The target is a Death-on-curing family protein from an unclassified Phyllobacterium, possibly just one domain of it.

Target sequence: MPNEPRWLPLEAVLEINEAHVADSGEYHALLSQAKLEGALMRPQNIYHYNDEYNVVTLSVTLMFAIAEAHAFEQGNKRTGFTSGLAFLSDNGFNYVGPDTVEFATHFKQVVEGQKPYDWFQAKFVEFVVPVED

Starting minibinder sequence: LTHVYVALARFVVNQLERLERRRPLSPDEREALDAARRFLSFVEAGDPERVEANRRAVLDALDLAIFGPNAAERFPD

Folding the sequences together gives this model.
């Protein structure tokens, strides 16, 4: 069993949503703290109960859990995507793909039902590397 | 909470430095890179007031680095 990841705190996700929606004139509102807390538990649950230790899988799990929970009035997809990248980076890995905007678009396609989750994860894992000292 | 923002600021720097190796950064991208670098310098200096005051700038820089301009229009909801 590898060292347990550092899990993203609720406060970080709230601040991420606020930042994303404030710049666009959208509305920052947490509609359900219970839904958000449930989403944040998803990667922890599969780590502890399904023996899922792959950081990319945990990041992807977090991304989609937040985006699909609809806990916020606006910015759910962006908040989910950014939160997964935050989790990845906070746990010693970098996404080093050549086009992060395109990668975000792929994420959106999966959330909207146009592409499968495994397709997105395969693209993500291709460009995840450990942070060097 | 600071460790999350340090990780995010480092991500922004890495992404924008990699982009700069391929093409000149736009003014907005340059400002995002500079904002992330400033945040990291405040952390290194042990300046908690400036660290706290600049957390939002890290998130704004991250929004641009990940989604580019006009993110709400392209990624509604």
């Amino acid at each position: 069993m590898p060292n347990e990841p550092r899990w993203l705190p609720l406060e970080a996700v709230l601040e991420i949503n606020e930042a994303h929606v404030a710049d666009s004139g959208e509305y920052h509102a947490l509609l359900s703290q219970a839904k958000l807390e449930g989403a944040l538990m998803r990667p922890q649950n599969i780590y502890h109960y399904n023996d899922e230790y792959n950081v990319v899988t945990l990041s992807v799990t977090l991304m989609f859990a937040i985006a699909e929970a609809h806990a916020f009035e606006q910015g759910n997809k962006r908040t989910g995507f950014t939160s997964g990248l935050a989790f990845l980076s906070d746990n010693g890995f970098n996404y080093v793909g050549p086009d992060t905007v395109e990668f975000a678009t792929h994420f959106k396609q999966v959330v909207e039902g146009q592409k499968p989750y495994d397709w997105f994860q395969a693209k993500f894992v291709e460009f995840v590397v450990p942070v060097e000292d | 909470l600071t460790h999350v923002y340090v990780a995010l600021a480092r991500f922004v720097v890495n992404q924008l430095e990699r982009l700069e190796r391929r093409r000149p950064l736009s003014p907005d991208e340059r400002e995002a890179l500079d904002a992330a670098r400033r945040f990291l310098s405040f952390v290194e200096a042990g300046d908690p007031e400036r660290v706290e005051a600049n957390r939002r700038a890290v998130l704004d820089a991250l929004d641009l680095a990940i989604f580019g301009p006009n993110a709400a229009e392209r990624f509604p909801d």

Every structure and every effect on binding described here comes from computation, not experiment.

True or false: Arg74 to Met, in a binder loop whose backbone hydrogen-bonds to the target's Lys108, would cost some predicted binding. False; modelled binding is retained. Met74 keeps the bond, which needs no particular side chain, and rests against the target's Val101. The starting sequence remains the working design.

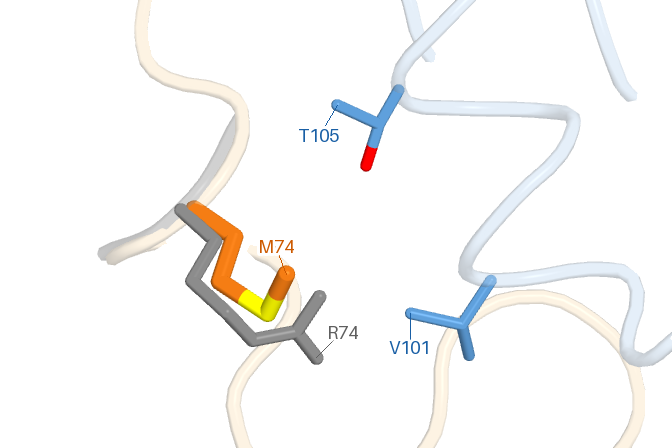
Arg74 to Met near the target's Val101 and Thr105, with the old side chain gray, the new one orange and target residues blue. In every panel, a dashed line is a polar contact in that particular model; some don't hold up in repeat predictions, and the text doesn't count them.

Would Leu62 to Phe with Gly68 to Lys be a step backward, given that Leu62 lies against the target's Thr82 and Gly68 only grazes its Val101? No, the prediction is more like standing still. Phe62 also reaches the target's Leu85, but the binder's Ile66 loses its Thr82 contact and a backbone bond to Val101, so gains and losses may cancel. Neither mutation is kept.

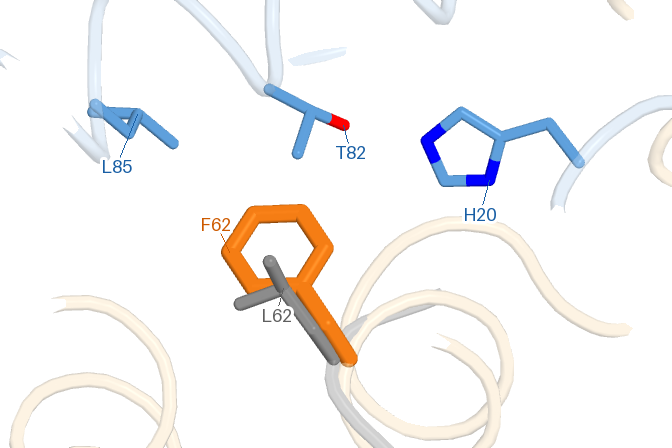
Leu62 to Phe beside the target's His20, Thr82 and Leu85.

What consequence does Phe67 to Ser have, where the binder's ring sits among the target's His20, Arg78, Phe81 and Ala104? Predicted binding becomes far weaker. Ser67 loses all four contacts and merely brushes Val101. A small polar side chain probably leaves this pocket unfilled, and the mutation is dropped.

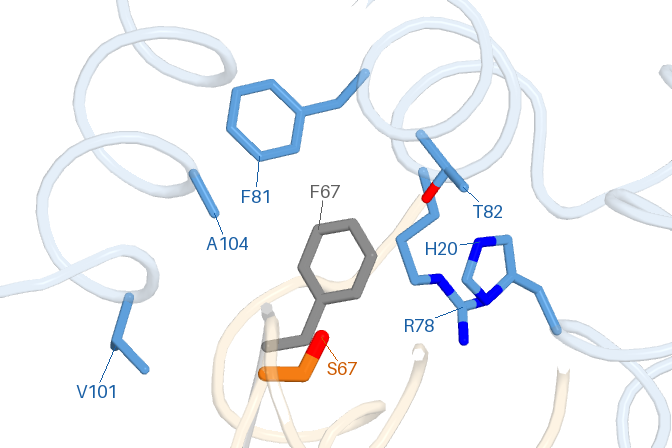
Phe67 to Ser among the target's His20, Arg78, Phe81 and Ala104.

Is it true that Phe67 to Ser, now joined by Gly68 to Val at the fringe of the target's Val101, would leave predicted binding unaffected? No, computed binding falls far below that of the working design. Val68 hardly touches the target, and the binder's Ile66 comes away from the target's Phe81, Thr82 and Leu85. Losing the ring was enough for a large drop in the previous trial, and a neighboring valine offers no rescue.

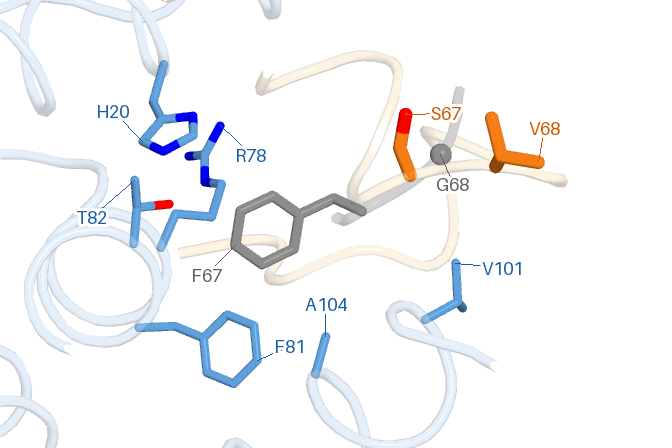
Phe67 to Ser and Gly68 to Val, with the target's His20, Arg78, Phe81 and Val101.

Would one anticipate a fall in computed binding from Asp63 to Ser with Ala72 to Gly? The binder's Asp63 hydrogen-bonds to the target's His20 close to its Asp23, while Ala72 skims its Ser24, Glu26 and Arg78. No; better binding is predicted, and this becomes the working design. Ser63 keeps the His20 bond without the negative charge, and the binder's Asp60 is no longer close to Asp23 either. Less repulsion is a plausible reason, though the two mutations cannot be credited separately.

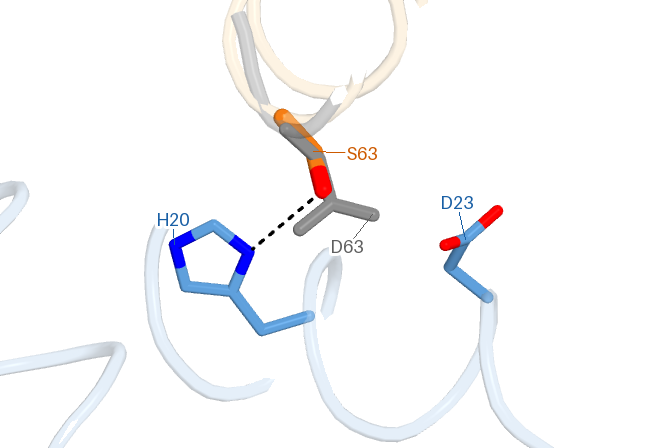
Asp63 to Ser beside the target's His20 and Asp23.

True or false: Phe42 to Leu with Ala65 to Val would cost predicted binding. Phe42, on the binder's second helix, has no lasting target contact, and Ala65 bonds through its backbone to the target's Thr100. False; modelled binding holds. Leu42 stays out of the interface and Val65 keeps the bond, so the target presumably sees little difference. The pair is not adopted.

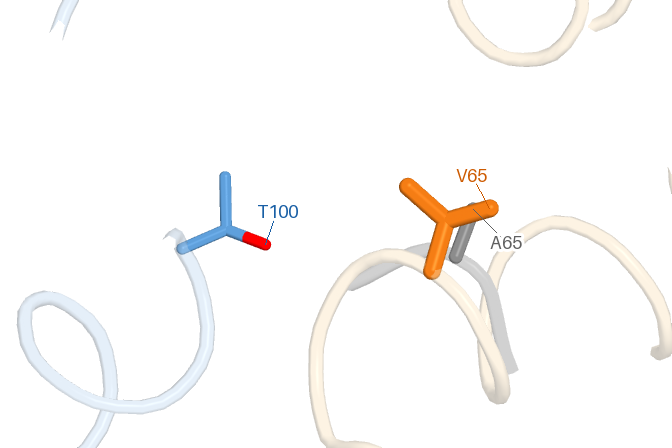
Ala65 to Val next to the target's Thr100.

Would Ile66 to Gly be a step backward? On the binder's third helix, Ile66 nestles against the target's Phe81, Thr82 and Leu85, with backbone bonds to Thr100 and Val101. Yes, predicted binding worsens greatly. Gly66 only grazes Thr100, the binder shifts on the target, and its Phe67 leaves the target's His20. The isoleucine seems to anchor the helix in a largely hydrophobic patch, and it stays.

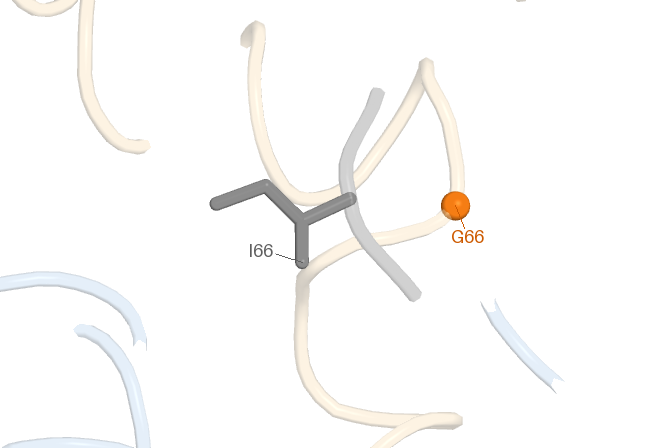
Ile66 to Gly, with the old binder laid onto the new pose and no target residue near enough to draw.

What consequence does Glu52 to Pro have, at a third-helix position with no steady hold on the target? Essentially none; computed binding is unchanged. Pro52 makes no steady contact either. Proline can disrupt a helix but appears tolerated here, and the working design stays as it is.

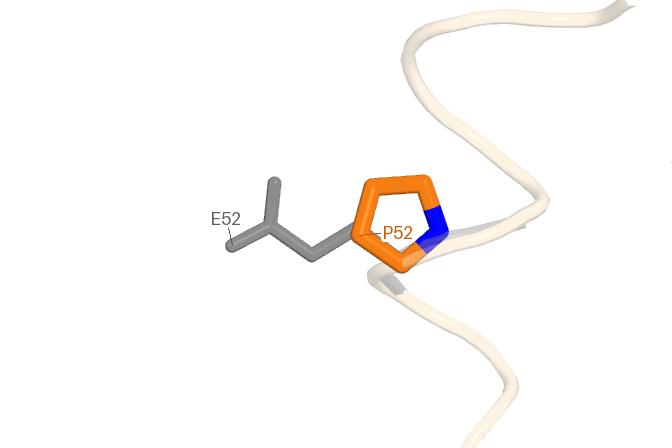
Glu52 to Pro, with no target residue near enough to draw.

Is it true that Arg18 to Trp with Leu59 to Val would leave modelled binding unaffected? The binder's Arg18 hydrogen-bonds to the target's backbone at Val96 and Gly97, and Leu59 covers the target's Glu15, Ile16 and Ala19. No, binding is predicted to drop, and the pair is rejected. Trp18 trades those bonds for contact with the target's Pro98 and Asp99, while the shorter Val59 reaches only Ala19. Either loss could be responsible.

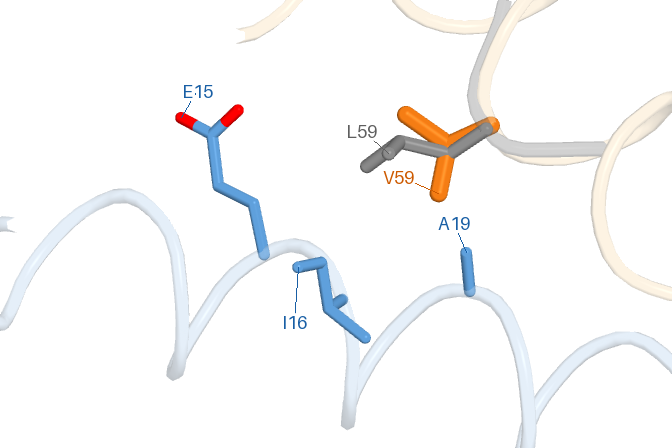
Leu59 to Val facing the target's Glu15, Ile16 and Ala19.

Would one anticipate weaker predicted binding from Leu62 to Ala, where the leucine leans on the target's Thr82? No; the computed binding is better, and the mutation enters the working design. Ala62 has no steady target contact, but the binder's first helix gains some: Val4 with the target's Ala12, Ala7 with Ser89 and Phe11 with Leu85. The helix may settle more closely, yet the larger Phe62 did no evident harm in its earlier pairing, so simple crowding is an incomplete explanation.

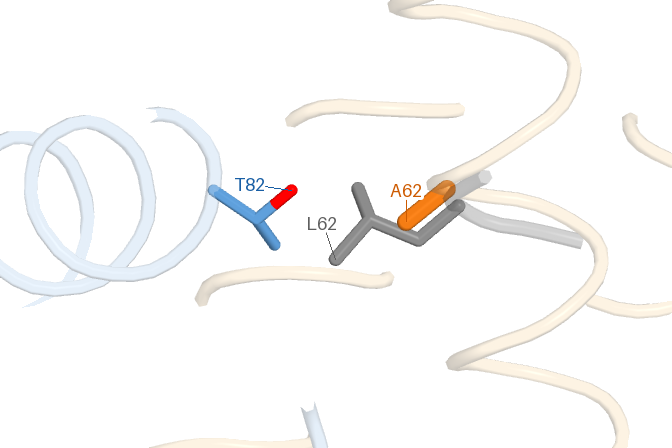
Leu62 to Ala near the target's Thr82.

True or false: Phe11 to Leu would cost predicted binding, with the binder's ring lying on the target's Leu85 and Tyr95. False; modelled binding is about the same. Leu11 gives up Tyr95 but holds Leu85, which suggests that a smaller hydrophobic side chain suffices. The working design keeps Phe11.

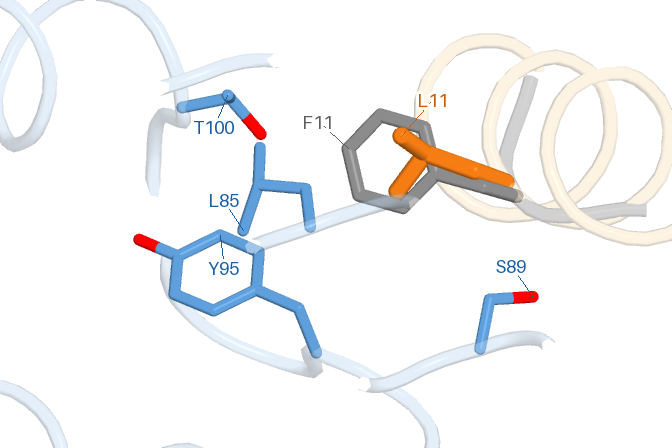
Phe11 to Leu near the target's Leu85, Ser89, Tyr95 and Thr100.

Would Phe67 to Ile, in the pocket lined by the target's His20, Arg78, Phe81 and Ala104, be a step backward? Yes, predicted binding worsens, though the fall is less severe than with serine earlier. Ile67 retains only Arg78. Hydrophobicity alone seems insufficient, probably because a branched side chain cannot span the pocket as a flat ring does. Phe67 stays.

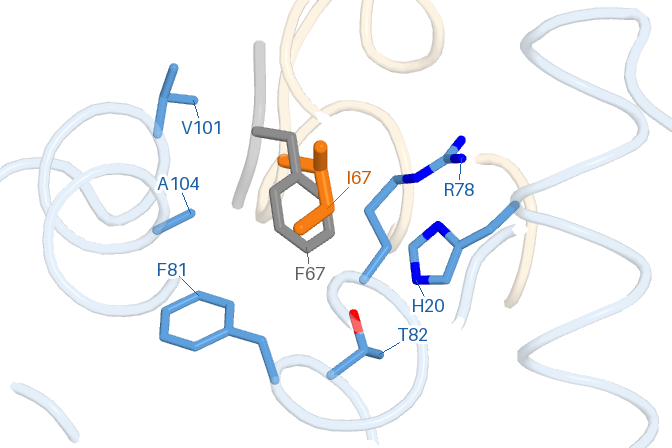
Phe67 to Ile among the target's His20, Arg78, Phe81 and Ala104.

What consequence follows from Leu8 to Tyr with Ile66 to Asn? The binder's Leu8 touches the target's Ala86, and Ile66 touches its Phe81, Thr82, Leu85 and Thr100. Modelled binding becomes weaker, so neither is kept. Tyr8 spreads onto Thr82 and Leu85. Asn66 retains Phe81 and hydrogen-bonds to Thr82, but loses Leu85, Thr100 and the backbone bond to the target's Val101. A polar residue may suit this patch poorly, in keeping with the glycine trial, although Tyr8 could share the blame.

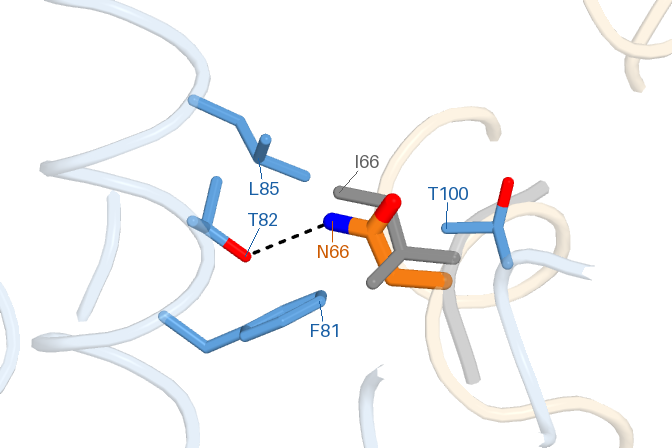
Ile66 to Asn beside the target's Phe81, Thr82, Leu85 and Thr100.

Is it true that His3 to Arg with Pro76 to Ser would leave predicted binding unaffected? The binder's His3 hydrogen-bonds to the target's Arg6 and Asp90, and the backbone of Pro76 to its Lys77. No, computed binding drops, and the pair is discarded. Arg3 forms a salt bridge with Asp90 but brings positive charge close to Arg6. Ser76 keeps its bond, while the binder's Phe75 loses one to the target's Arg78. Repulsion or a looser tail could account for the result.

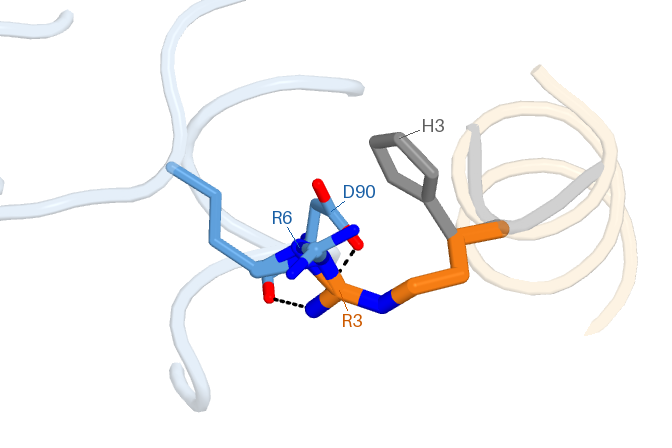
His3 to Arg beside the target's Arg6 and Asp90.

Would one anticipate a decline in modelled binding from Phe67 to Met with Phe75 to Gln? Phe67 occupies the pocket by the target's His20 and Phe81, and Phe75, in the binder's tail, lies against the target's Arg78, Ala104, Thr105 and Lys108. Yes, predicted binding is far weaker, and both rings stay. Met67 keeps His20, Arg78 and Ala104 but misses Phe81, while Gln75 scarcely reaches Arg78 and Lys108. The rings probably bury neighboring surfaces, but this trial cannot divide the loss between them.

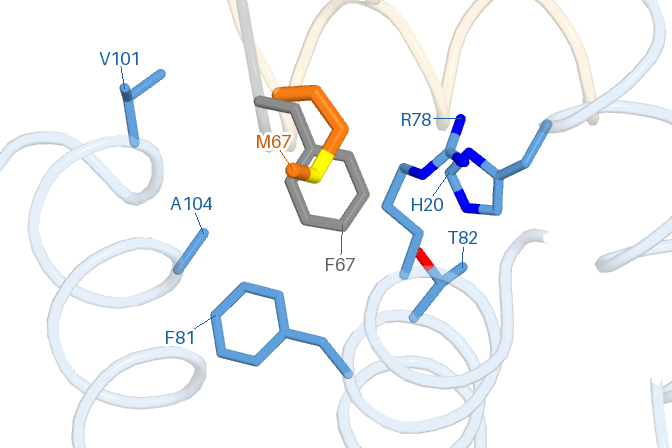
Phe67 to Met among the target's His20, Arg78, Phe81 and Ala104.

True or false: Leu1 to Met with Pro76 to Asp would cost predicted binding, where Leu1 touches the target's Glu11 and Ala12 and Pro76 bonds to its Lys77. False; modelled binding is retained. Met1 adds the target's Pro9, whereas Asp76 loses the backbone bond and only brushes the target. These positions near the binder's ends seem forgiving, and the working design is unchanged.

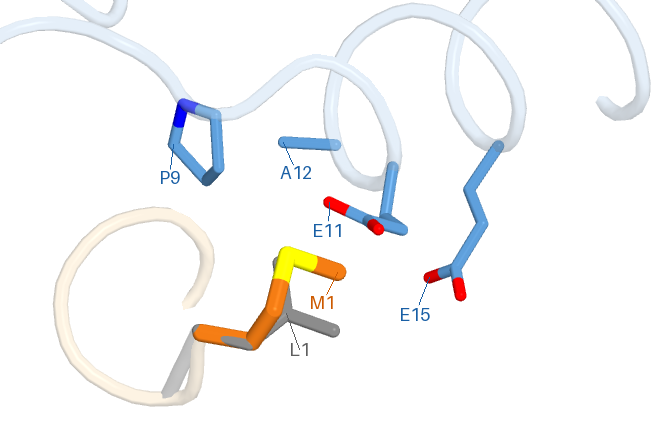
Leu1 to Met near the target's Pro9, Glu11, Ala12 and Glu15.

Would Phe11 to Gln with Ala71 to Glu be a step backward? Phe11 rests on the target's Leu85 and Tyr95, and the binder's loop residue Ala71 just grazes the target's Arg78. Yes, predicted binding worsens, and neither is adopted. Gln11 hydrogen-bonds to the target's Ser89 and Tyr95 backbone but leaves Leu85. Glu71 gains a salt bridge with Arg78 and a bond to the target's His20, yet sits near its Asp23. The new polar contacts may not repay the lost hydrophobic cover and added repulsion.

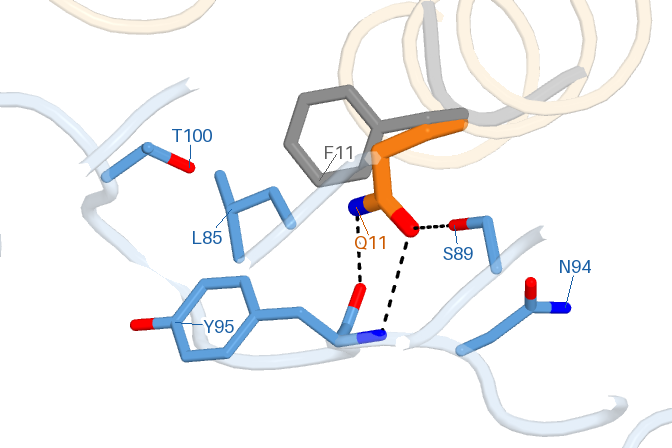
Phe11 to Gln near the target's Leu85, Ser89 and Tyr95.

What consequence does Phe11 to Gln have alongside Arg22 to Trp, where Phe11 covers the target's Leu85 and Tyr95 and Arg22 hydrogen-bonds to its Pro98 backbone? Computed binding becomes weaker, and this pair too is set aside. Gln11 again exchanges Leu85 for hydrogen bonds, and Trp22 finds no steady contact. Since Leu11 kept Leu85 and was tolerated, glutamine is a suspect in both declines, but it is never tested alone.

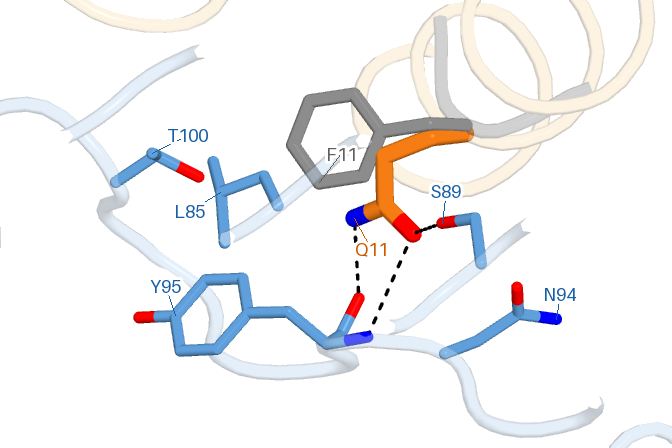
Phe11 to Gln with the target's Leu85, Ser89, Asn94 and Tyr95.

Is it true that Tyr5 to Phe with Phe67 to Ile would leave computed binding unaffected? The binder's Tyr5 hydrogen-bonds to the target's Glu15, and Phe67 contacts its His20, Arg78, Phe81 and Ala104. No, binding is predicted to drop, so the working design stands. Phe5 touches Glu15 without the bond, and Ile67 again holds only Arg78. Ile67 alone gave a similar outcome, so the missing hydroxyl shows no clear cost of its own.

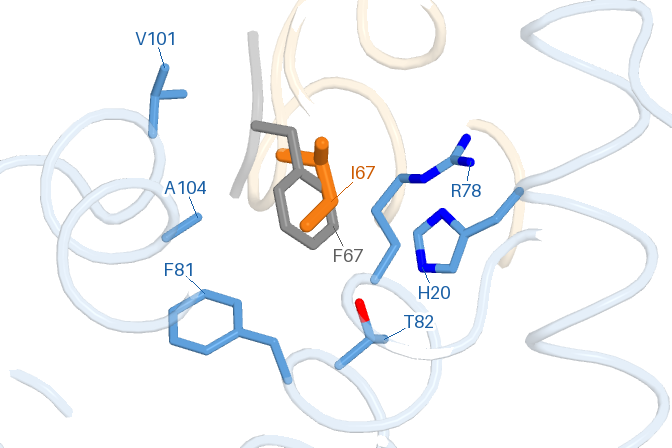
Phe67 to Ile with the target's His20, Arg78, Phe81 and Ala104.

The best design overall carries Leu62 to Ala, Asp63 to Ser and Ala72 to Gly. It is predicted to bind far better than the start, with a confidently modelled interface.

Final sequence: LTHVYVALARFVVNQLERLERRRPLSPDEREALDAARRFLSFVEAGDPERVEANRRAVLDAASLAIFGPNAGERFPD

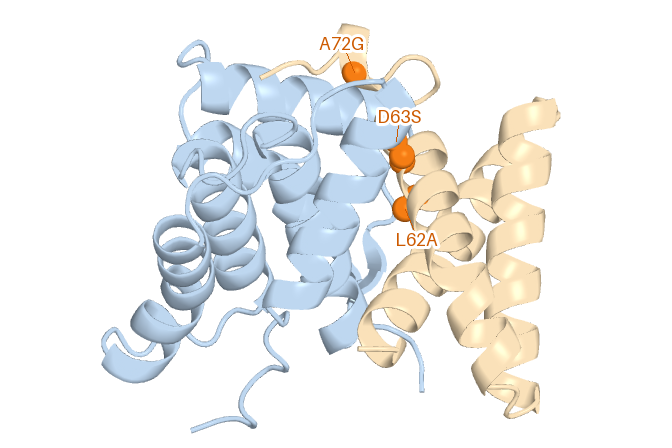
The final complex, with the target pale blue, the binder pale orange and the side chains that differ from the start as orange spheres.

What does this target want from a binder? The predictions most clearly favor two anchors on the third helix: an aromatic ring at 67, among the target's His20, Arg78, Phe81 and Ala104, and a bulky hydrophobic residue at 66, against its Phe81, Thr82 and Leu85. Shrinking either to a tiny side chain is very costly in the models, and isoleucine cannot stand in for the ring. Nearby, they favor alanine at 62 and, as a pair, uncharged serine at 63 with glycine at 72.

Position 11 accepts phenylalanine or leucine over the target's Leu85. On evidence from paired mutations only, the predictions also favor keeping the binder's Phe75 and Leu59 for packing, Arg18 and Arg22 for bonds to the target's backbone, and His3 beside the target's Arg6 and Asp90. Positions 1, 42, 52, 65 and 74 tolerate the substitutions tried. The likely things to avoid are negative charge near the target's Asp23, positive charge beside its Arg6, and giving up hydrophobic packing for extra hydrogen bonds.